# Minibinder swaps against a CinA C-terminal domain-containing protein

The target was the CinA C-terminal domain-containing protein from a Flavobacteriales bacterium.

Target sequence: MHLLHNLLLKHSSTLAVAESFTSGLLSSKISSVSGSSSYFKGGLVVYQNSIKSDVLSVPMSIIMEKTEVSYEVAKEMAVNTLNKFNSDYSISTTGYAGPNGGNKNCPIGTFFIAVACRRESVSKKFFFKGNRSEITNYAVEQAILFLFNYIKNKK

Starting binder sequence: QSRLERKLQRAFDEAMAAIERFREEHAGNEAGEEEAQAQLNRLILLGLQRLDQIFDEAGDDYDDEAVDLLSRFKNRISALA

Backbone model:
Amino acid sequence: MHLLHNLLLKHSSTLAVAESFTSGLLSSKISSVSGSSSYFKGGLVVYQNSIKSDVLSVPMSIIMEKTEVSYEVAKEMAVNTLNKFNSDYSISTTGYAGPNGGNKNCPIGTFFIAVACRRESVSKKFFFKGNRSEITNYAVEQAILFLFNYIKNKK
Amino acid sequence: QSRLERKLQRAFDEAMAAIERFREEHAGNEAGEEEAQAQLNRLILLGLQRLDQIFDEAGDDYDDEAVDLLSRFKNRISALA
């Protein structure tokens, strides 16, 4: 996390997150760094599909069409979090950490991470074979790295 | 190259060597492929966590070169998952 912490401080940029299967672990990792309150506005755990719709305004039509573990839902979560918190950046996580769930197209270990800023949003699919804890920890690692790479590659 | 950069390079080289050795030992074993991938992924996660630990232990003793090196190493290890 210090990698992203230093970049956000250097750019005087703010961050908010929306988590599904990572269940607050991403937020905990971000807030574990002393001084994170200067950029970390907060986050939401939108665990059930109804909460993604009711609290974060993800259209239920997209959830029904694409499922909650999709490029589109991850992107909606990130964009709506950015707007809700009025942050410069946002991260969203949604996926199947197991041991139950998953499907033919998105087996257990499949997750999506999206990042957003005011101009755009990007969503990426990941797969990581492992137990629930390993999948979840890897997703937190990748969420932080994905935003870091996104900011560093931006002009 | 700073002391931090040398530590990061060594940890990256050690992670890559462990991954490569594991792949060589399991080359052509399709029967255990899913379990082998899960075990490979544990090495990947450990490598990522070790790099973070080294960077975190440096405290404020880093520069833009060390940040860039860390991100490149993490990207390269993650690509193996």

All structures and effects described here came from computer predictions of the interface, and none was measured.

## Gln49 to Asn and Ser71 to Gln

With these swaps, predicted affinity fell below that of the starting design. On binder helix 2, Gln49 had only grazed target Glu141, and Asn made no lasting contact. On helix 3, Gln71 kept serine's packing against target Phe148 and added a hydrogen bond to Asn149. These contacts did not explain the loss.

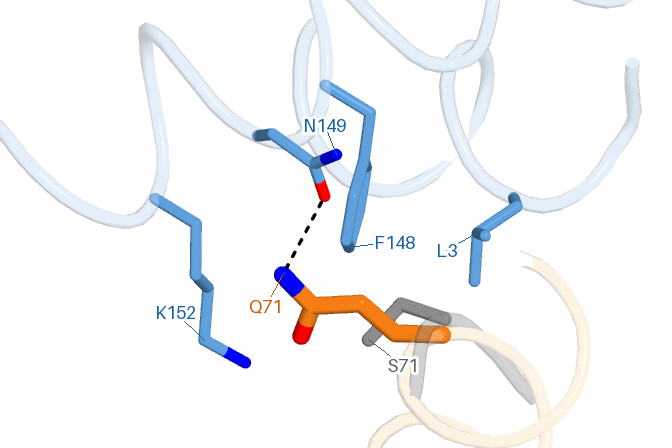
Ser71 to Gln near target Leu3, Phe148, Asn149 and Lys152, with the old side chain gray, the new one orange and target residues blue. In every panel, a dashed line is a polar contact in that particular model; only those that persist from model to model count as bonds in the text.

## Ala38 to Ile

With Ala38 to Ile, the binder was predicted to bind more avidly. Alanine on helix 2 had hardly reached the target loop at Lys129, whereas isoleucine packed against both Lys129 and Gly130. The larger nonpolar side chain probably filled a gap beside that loop. This variant became the current lead.

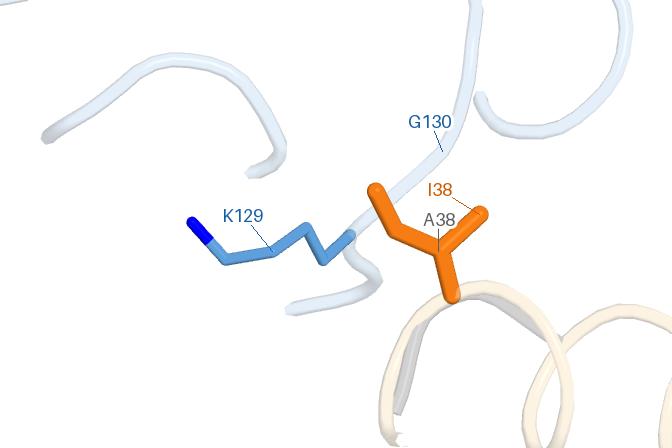
Ala38 to Ile beside target Lys129 and Gly130.

## Ser71 to Val

After this swap, the modelled binder held on about as tightly as the current lead. Valine rested against target Leu3 and Phe148, as serine had, so the hydroxyl seemed dispensable. The swap was not kept.

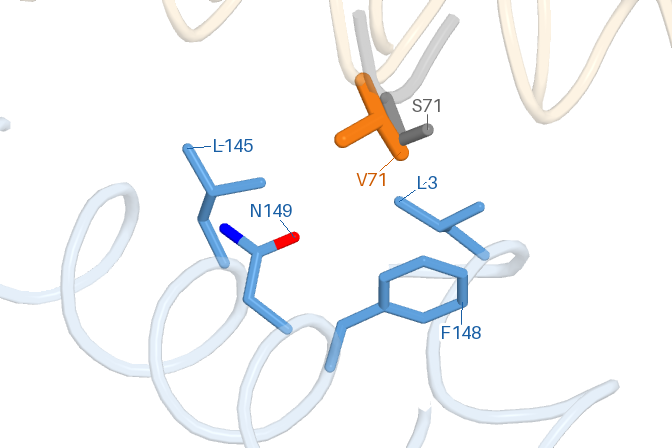
Ser71 to Val among target Leu3, Leu145, Phe148 and Asn149.

## Ser78 to Ala

This variant showed a predicted loss in affinity relative to the current lead. Ser78, on helix 3, had hydrogen-bonded to target Gln142, while alanine made a backbone hydrogen bond to target Tyr138 instead. In this setting, the new bond apparently did not make up for the old.

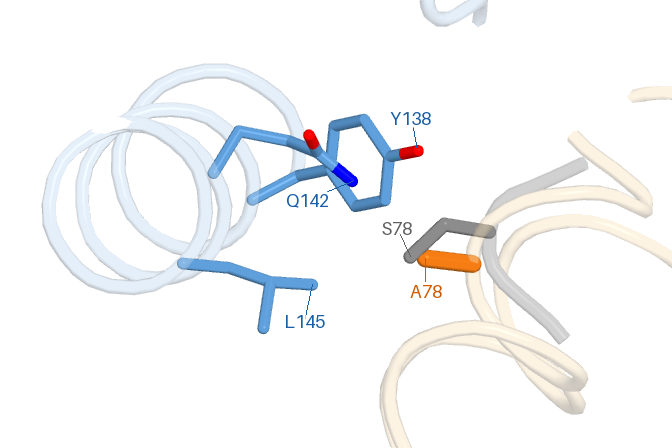
Ser78 to Ala with target Tyr138, Gln142 and Leu145.

## Val67 to Gly

Set against the current lead, computed affinity came out even. Removing this helix 3 side chain nearly erased its packing against target Leu3 and Phe148. New contacts elsewhere, including binder Phe55 against target Leu3, may have compensated.

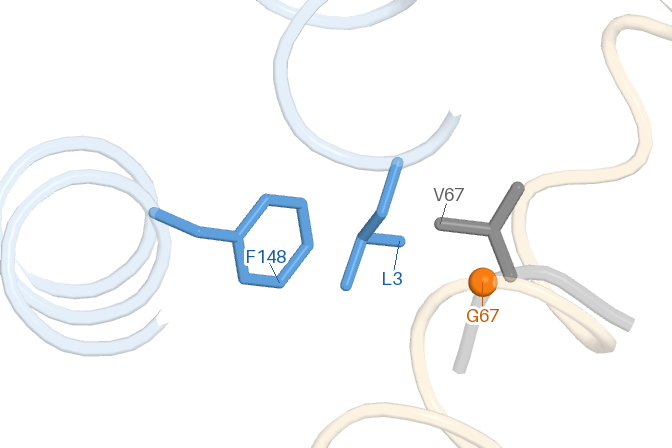
Val67 to Gly opposite target Leu3 and Phe148.

## Asn41 to Ile and Ala81 to Glu

Predicted affinity dropped sharply, and the binder could not be placed reliably on the target. Asn41 on helix 2 and the terminal Ala81 had both packed against target Phe128, and Asn41 had also hydrogen-bonded to the backbone of target Lys129. Isoleucine's side chain cannot form that bond, and glutamate would bring charge toward an aromatic ring. Either could have done the damage.

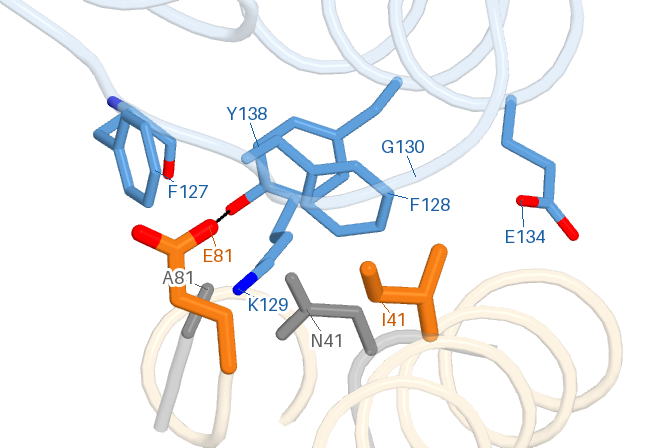
Asn41 to Ile and Ala81 to Glu around target Phe127, Phe128, Lys129, Gly130, Glu134 and Tyr138.

## Glu34 to Trp

With Glu34 to Trp, the binder was expected to bind less avidly. Glutamate on helix 2 had both packed against target Lys129 and formed a salt bridge with it. Tryptophan kept only the packing, suggesting that the lysine favored a polar partner.

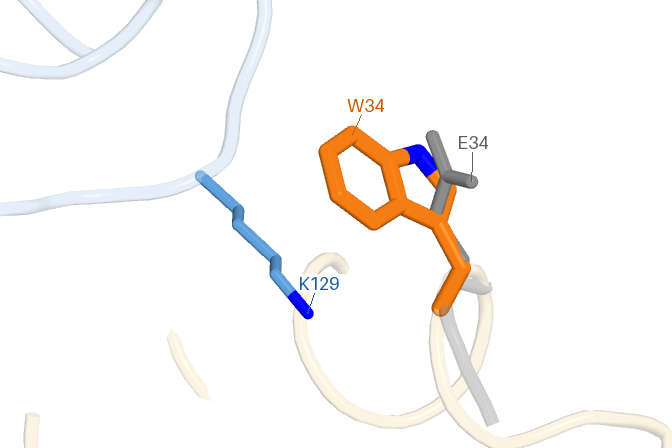
Glu34 to Trp next to target Lys129.

## Asp56 to Met and Lys74 to Trp

After these swaps, the modelled binder held on far more loosely than the current lead. Met56 on helix 2 still touched target His2 but lost aspartate's hydrogen bond to it. Trp74 on helix 3 lay against target Glu141 and Leu145 without lysine's salt bridge to Glu141. Covering that acid with an uncharged ring was plausibly costly, though neither swap was tested alone.

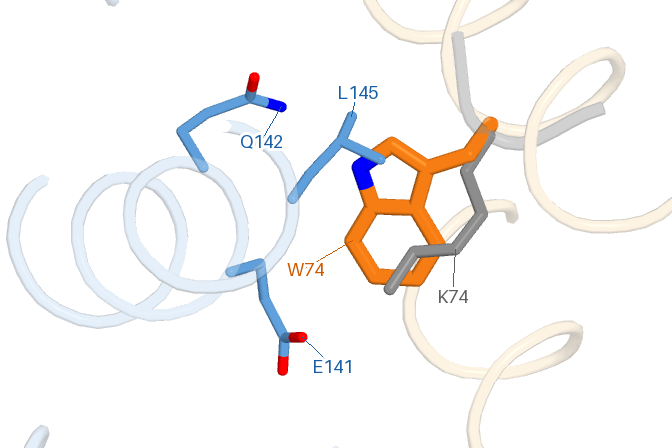
Lys74 to Trp with target Glu141, Gln142 and Leu145.

## Asn41 to Tyr and Asp64 to Asn

This variant showed a loss in predicted affinity. Tyr41 spread across target Phe127, Phe128 and Lys129 but gave up the hydrogen bond to the Lys129 backbone, and binder Ala81 left target Phe128. On helix 3, Asp64 had only brushed target Lys10, and Asn64 made no persistent contact. Position 41 seemed the likelier cause, although it was not isolated.

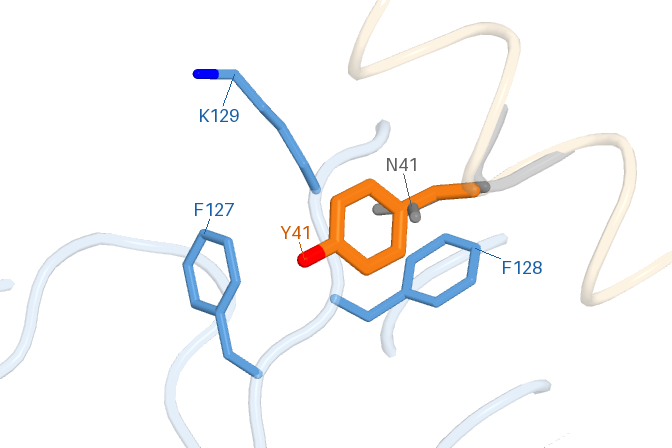
Asn41 to Tyr against target Phe127, Phe128 and Lys129.

## Arg42 to Leu and Val67 to Thr

Computed affinity came out level with the current lead. Leu42, on helix 2, lost arginine's salt bridge with target Glu134 and scarcely touched that residue. Thr67, similar in shape to valine, kept the packing against target Leu3 and Phe148. The salt bridge therefore seemed expendable in this combination, and neither swap was kept.

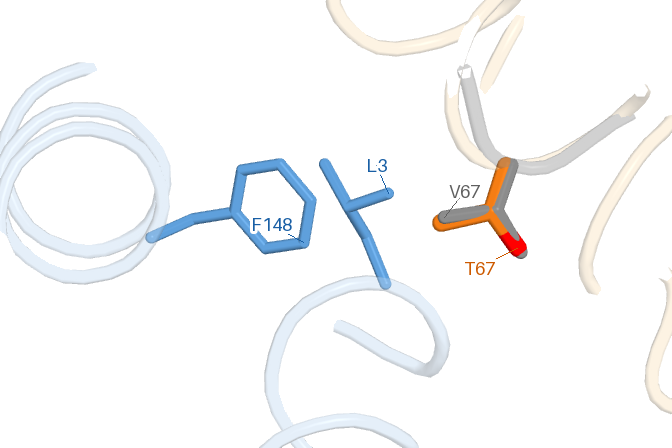
Val67 to Thr beside target Leu3 and Phe148.

## Asp52 to Arg and Ser71 to Val

Predicted affinity increased over the current lead. Asp52 on helix 2 had sat near the like-charged target Glu141. Arginine packed against that glutamate and formed a salt bridge with it, despite lying near the positive target Lys29. Val71 kept serine's contacts with target Leu3 and Phe148, while binder Phe55 and Asp56 let go of target His2.

Because Ser71 to Val alone had made little difference, turning repulsion into attraction at position 52 probably drove the gain. Both swaps joined Ile38 in the current lead.

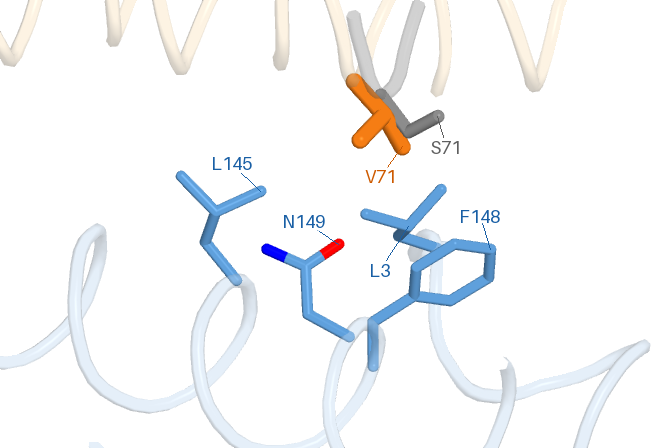
Ser71 to Val with target Leu3, Leu145, Phe148 and Asn149.

## Arg52 to Ile and Val67 to Leu

With these swaps, the binder was predicted to bind much less avidly. Ile52 still packed against target Glu141 but could not pair with its charge. Leu67 touched target Leu3, whereas valine in the current lead touched Phe148. Position 67 had tolerated other swaps, which pointed to the lost salt bridge, though leucine's bulk could also have contributed.

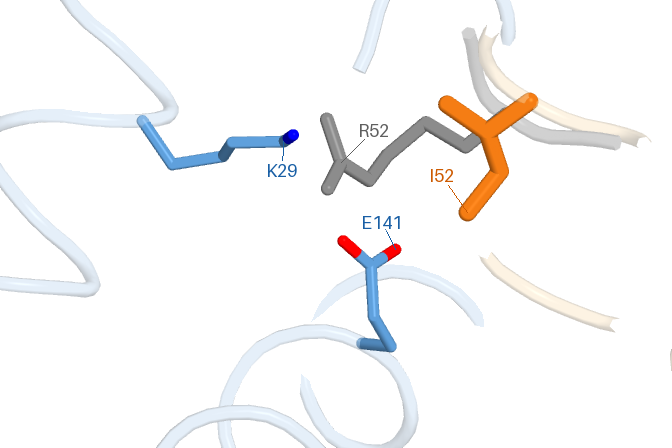
Arg52 to Ile near target Lys29 and Glu141.

## Gln53 to Ala and Glu57 to Ala

The modelled binder held on about as tightly as the current lead. Neither helix 2 position made lasting contact with the target before or after, so trimming them probably removed little that mattered to the interface. The swaps were not kept.

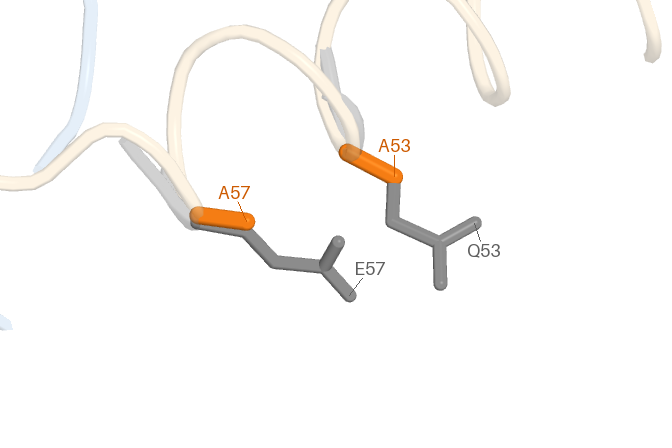
Gln53 to Ala and Glu57 to Ala, with no target residue close enough to draw.

## Phe22 to Val and Ser78 to Ala

This variant showed parity with the current lead in predicted affinity and was not kept. Position 22, on helix 1, stayed out of contact with the target. Ala78 again lost the hydrogen bond to target Gln142, while binder Val71 gained packing against target Leu145. Since Ser78 to Ala had hurt earlier, the value of that bond seemed to depend on the rest of the binder.

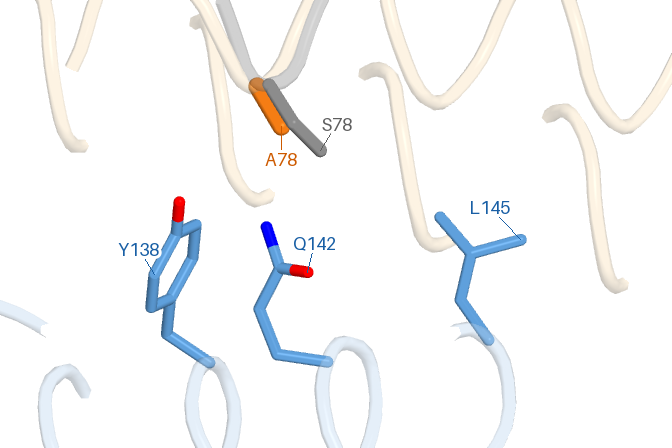
Ser78 to Ala near target Tyr138, Gln142 and Leu145.

## Arg42 to Tyr

Set against the current lead, computed affinity came out behind. Tyrosine packed against target Glu134 without arginine's salt bridge. Leucine had been tolerated here in an earlier paired swap, so lost charge was an incomplete explanation. A bulky ring against the acid may have added a cost.

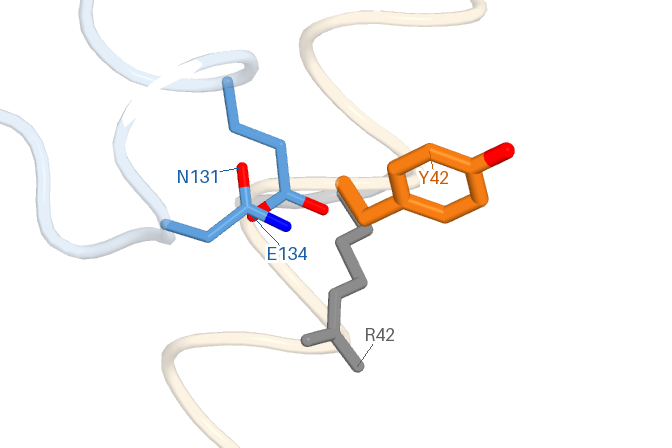
Arg42 to Tyr beside target Asn131 and Glu134.

## Ile38 to Lys and Leu45 to Gly

Predicted affinity decreased steeply, and no dependable binding arrangement emerged. Ile38 had packed against target Lys129, and Leu45 on helix 2 against target Glu134, Asn137 and Tyr138. Lysine would put like charges together, while glycine would remove central packing and could loosen the helix. Their effects could not be separated.

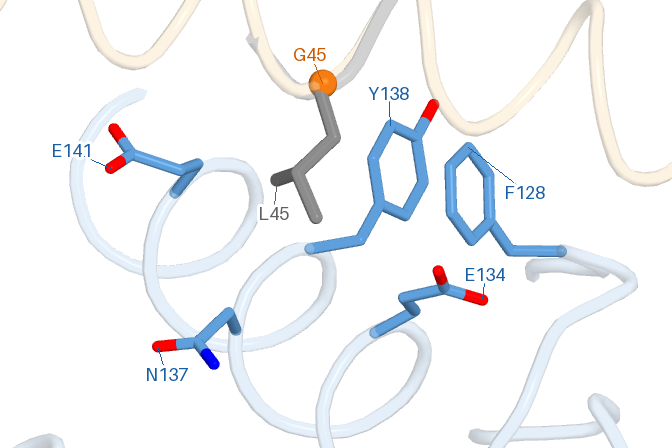
Leu45 to Gly, laid onto the earlier design's pose, with target Phe128, Glu134, Asn137, Tyr138 and Glu141.

## Leu48 to Asn

With this swap alone, the binder was expected to bind far less avidly. Leu48 on helix 2 had packed against target Tyr138, whereas the polar asparagine made no stable contact. Binder Leu45 also lost its packing with target Asn137, and binder Arg52 its packing with target Glu141. Leucine on the aromatic ring thus appeared to anchor this stretch of helix.

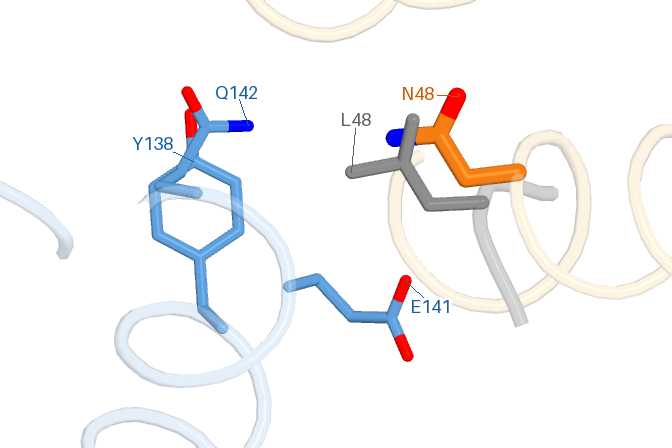
Leu48 to Asn facing target Tyr138, Glu141 and Gln142.

## Arg42 to Ile and Leu48 to Ile

After these swaps, the predicted hold on the target was much looser, with no trustworthy placement of the binder. Ile42 could not form arginine's salt bridge with target Glu134. Ile48 stayed nonpolar but branched nearer the backbone, which may have spoiled the fit against target Tyr138. The pairing left the cause uncertain.

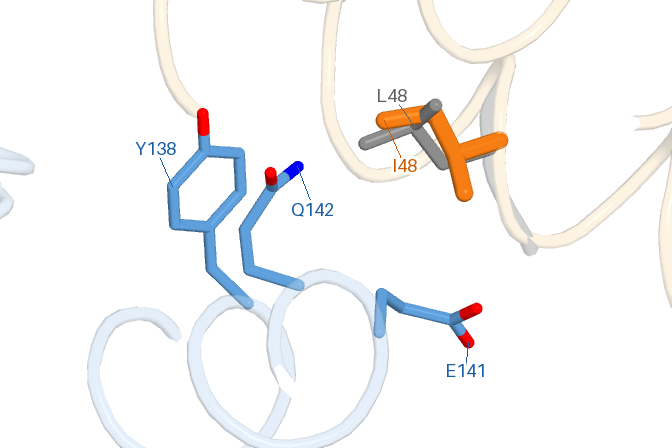
Leu48 to Ile, laid onto the earlier design's pose, with target Tyr138, Glu141 and Gln142.

## Glu34 to Asn

This variant matched the current lead in predicted affinity and was not kept. Asparagine replaced glutamate's packing and salt bridge with a hydrogen bond to target Lys129. Taken with the tryptophan result, this suggested that a polar link mattered more than a full charge.

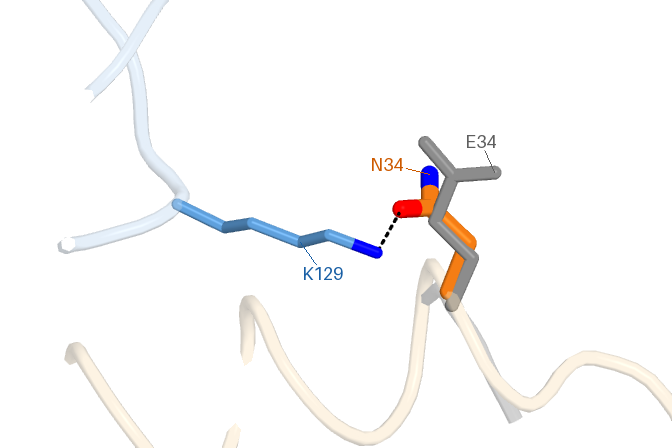
Glu34 to Asn next to target Lys129.

## The final design and what the target favored

The best design carried Ala38 to Ile, Asp52 to Arg and Ser71 to Val. It was predicted to bind far better than the starting design, with a confidently modelled interface.

Final binder sequence: QSRLERKLQRAFDEAMAAIERFREEHAGNEAGEEEAQIQLNRLILLGLQRLRQIFDEAGDDYDDEAVDLLVRFKNRISALA

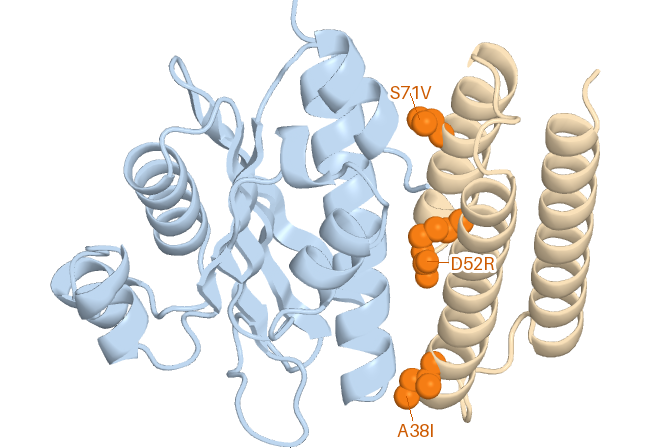
The final complex, with the target pale blue, the binder pale orange and side chains that differ from the start as orange spheres.

The predictions favored nonpolar packing along binder helix 2: Leu48 on target Tyr138, Ile38 against target Lys129 and, less certainly, Leu45 across target Glu134, Asn137 and Tyr138. They also favored positive side chains at binder positions 52 and 74 to pair with target Glu141, although those positions were only changed in paired swaps.

The target's Lys129 appeared to want a polar partner at binder position 34, with binder Asn41 bonding to its backbone. Binder Arg42 opposite target Glu134 and Ser78 opposite target Gln142 were worth keeping, though each was replaceable in one combination. Binder positions 67 and 71 accepted several small side chains against target Leu3 and Phe148.

The modelled outcomes argued against an acid facing target Glu141, a small polar residue in place of binder Leu48, and aromatic rings in place of the binder's salt bridges and hydrogen bonds.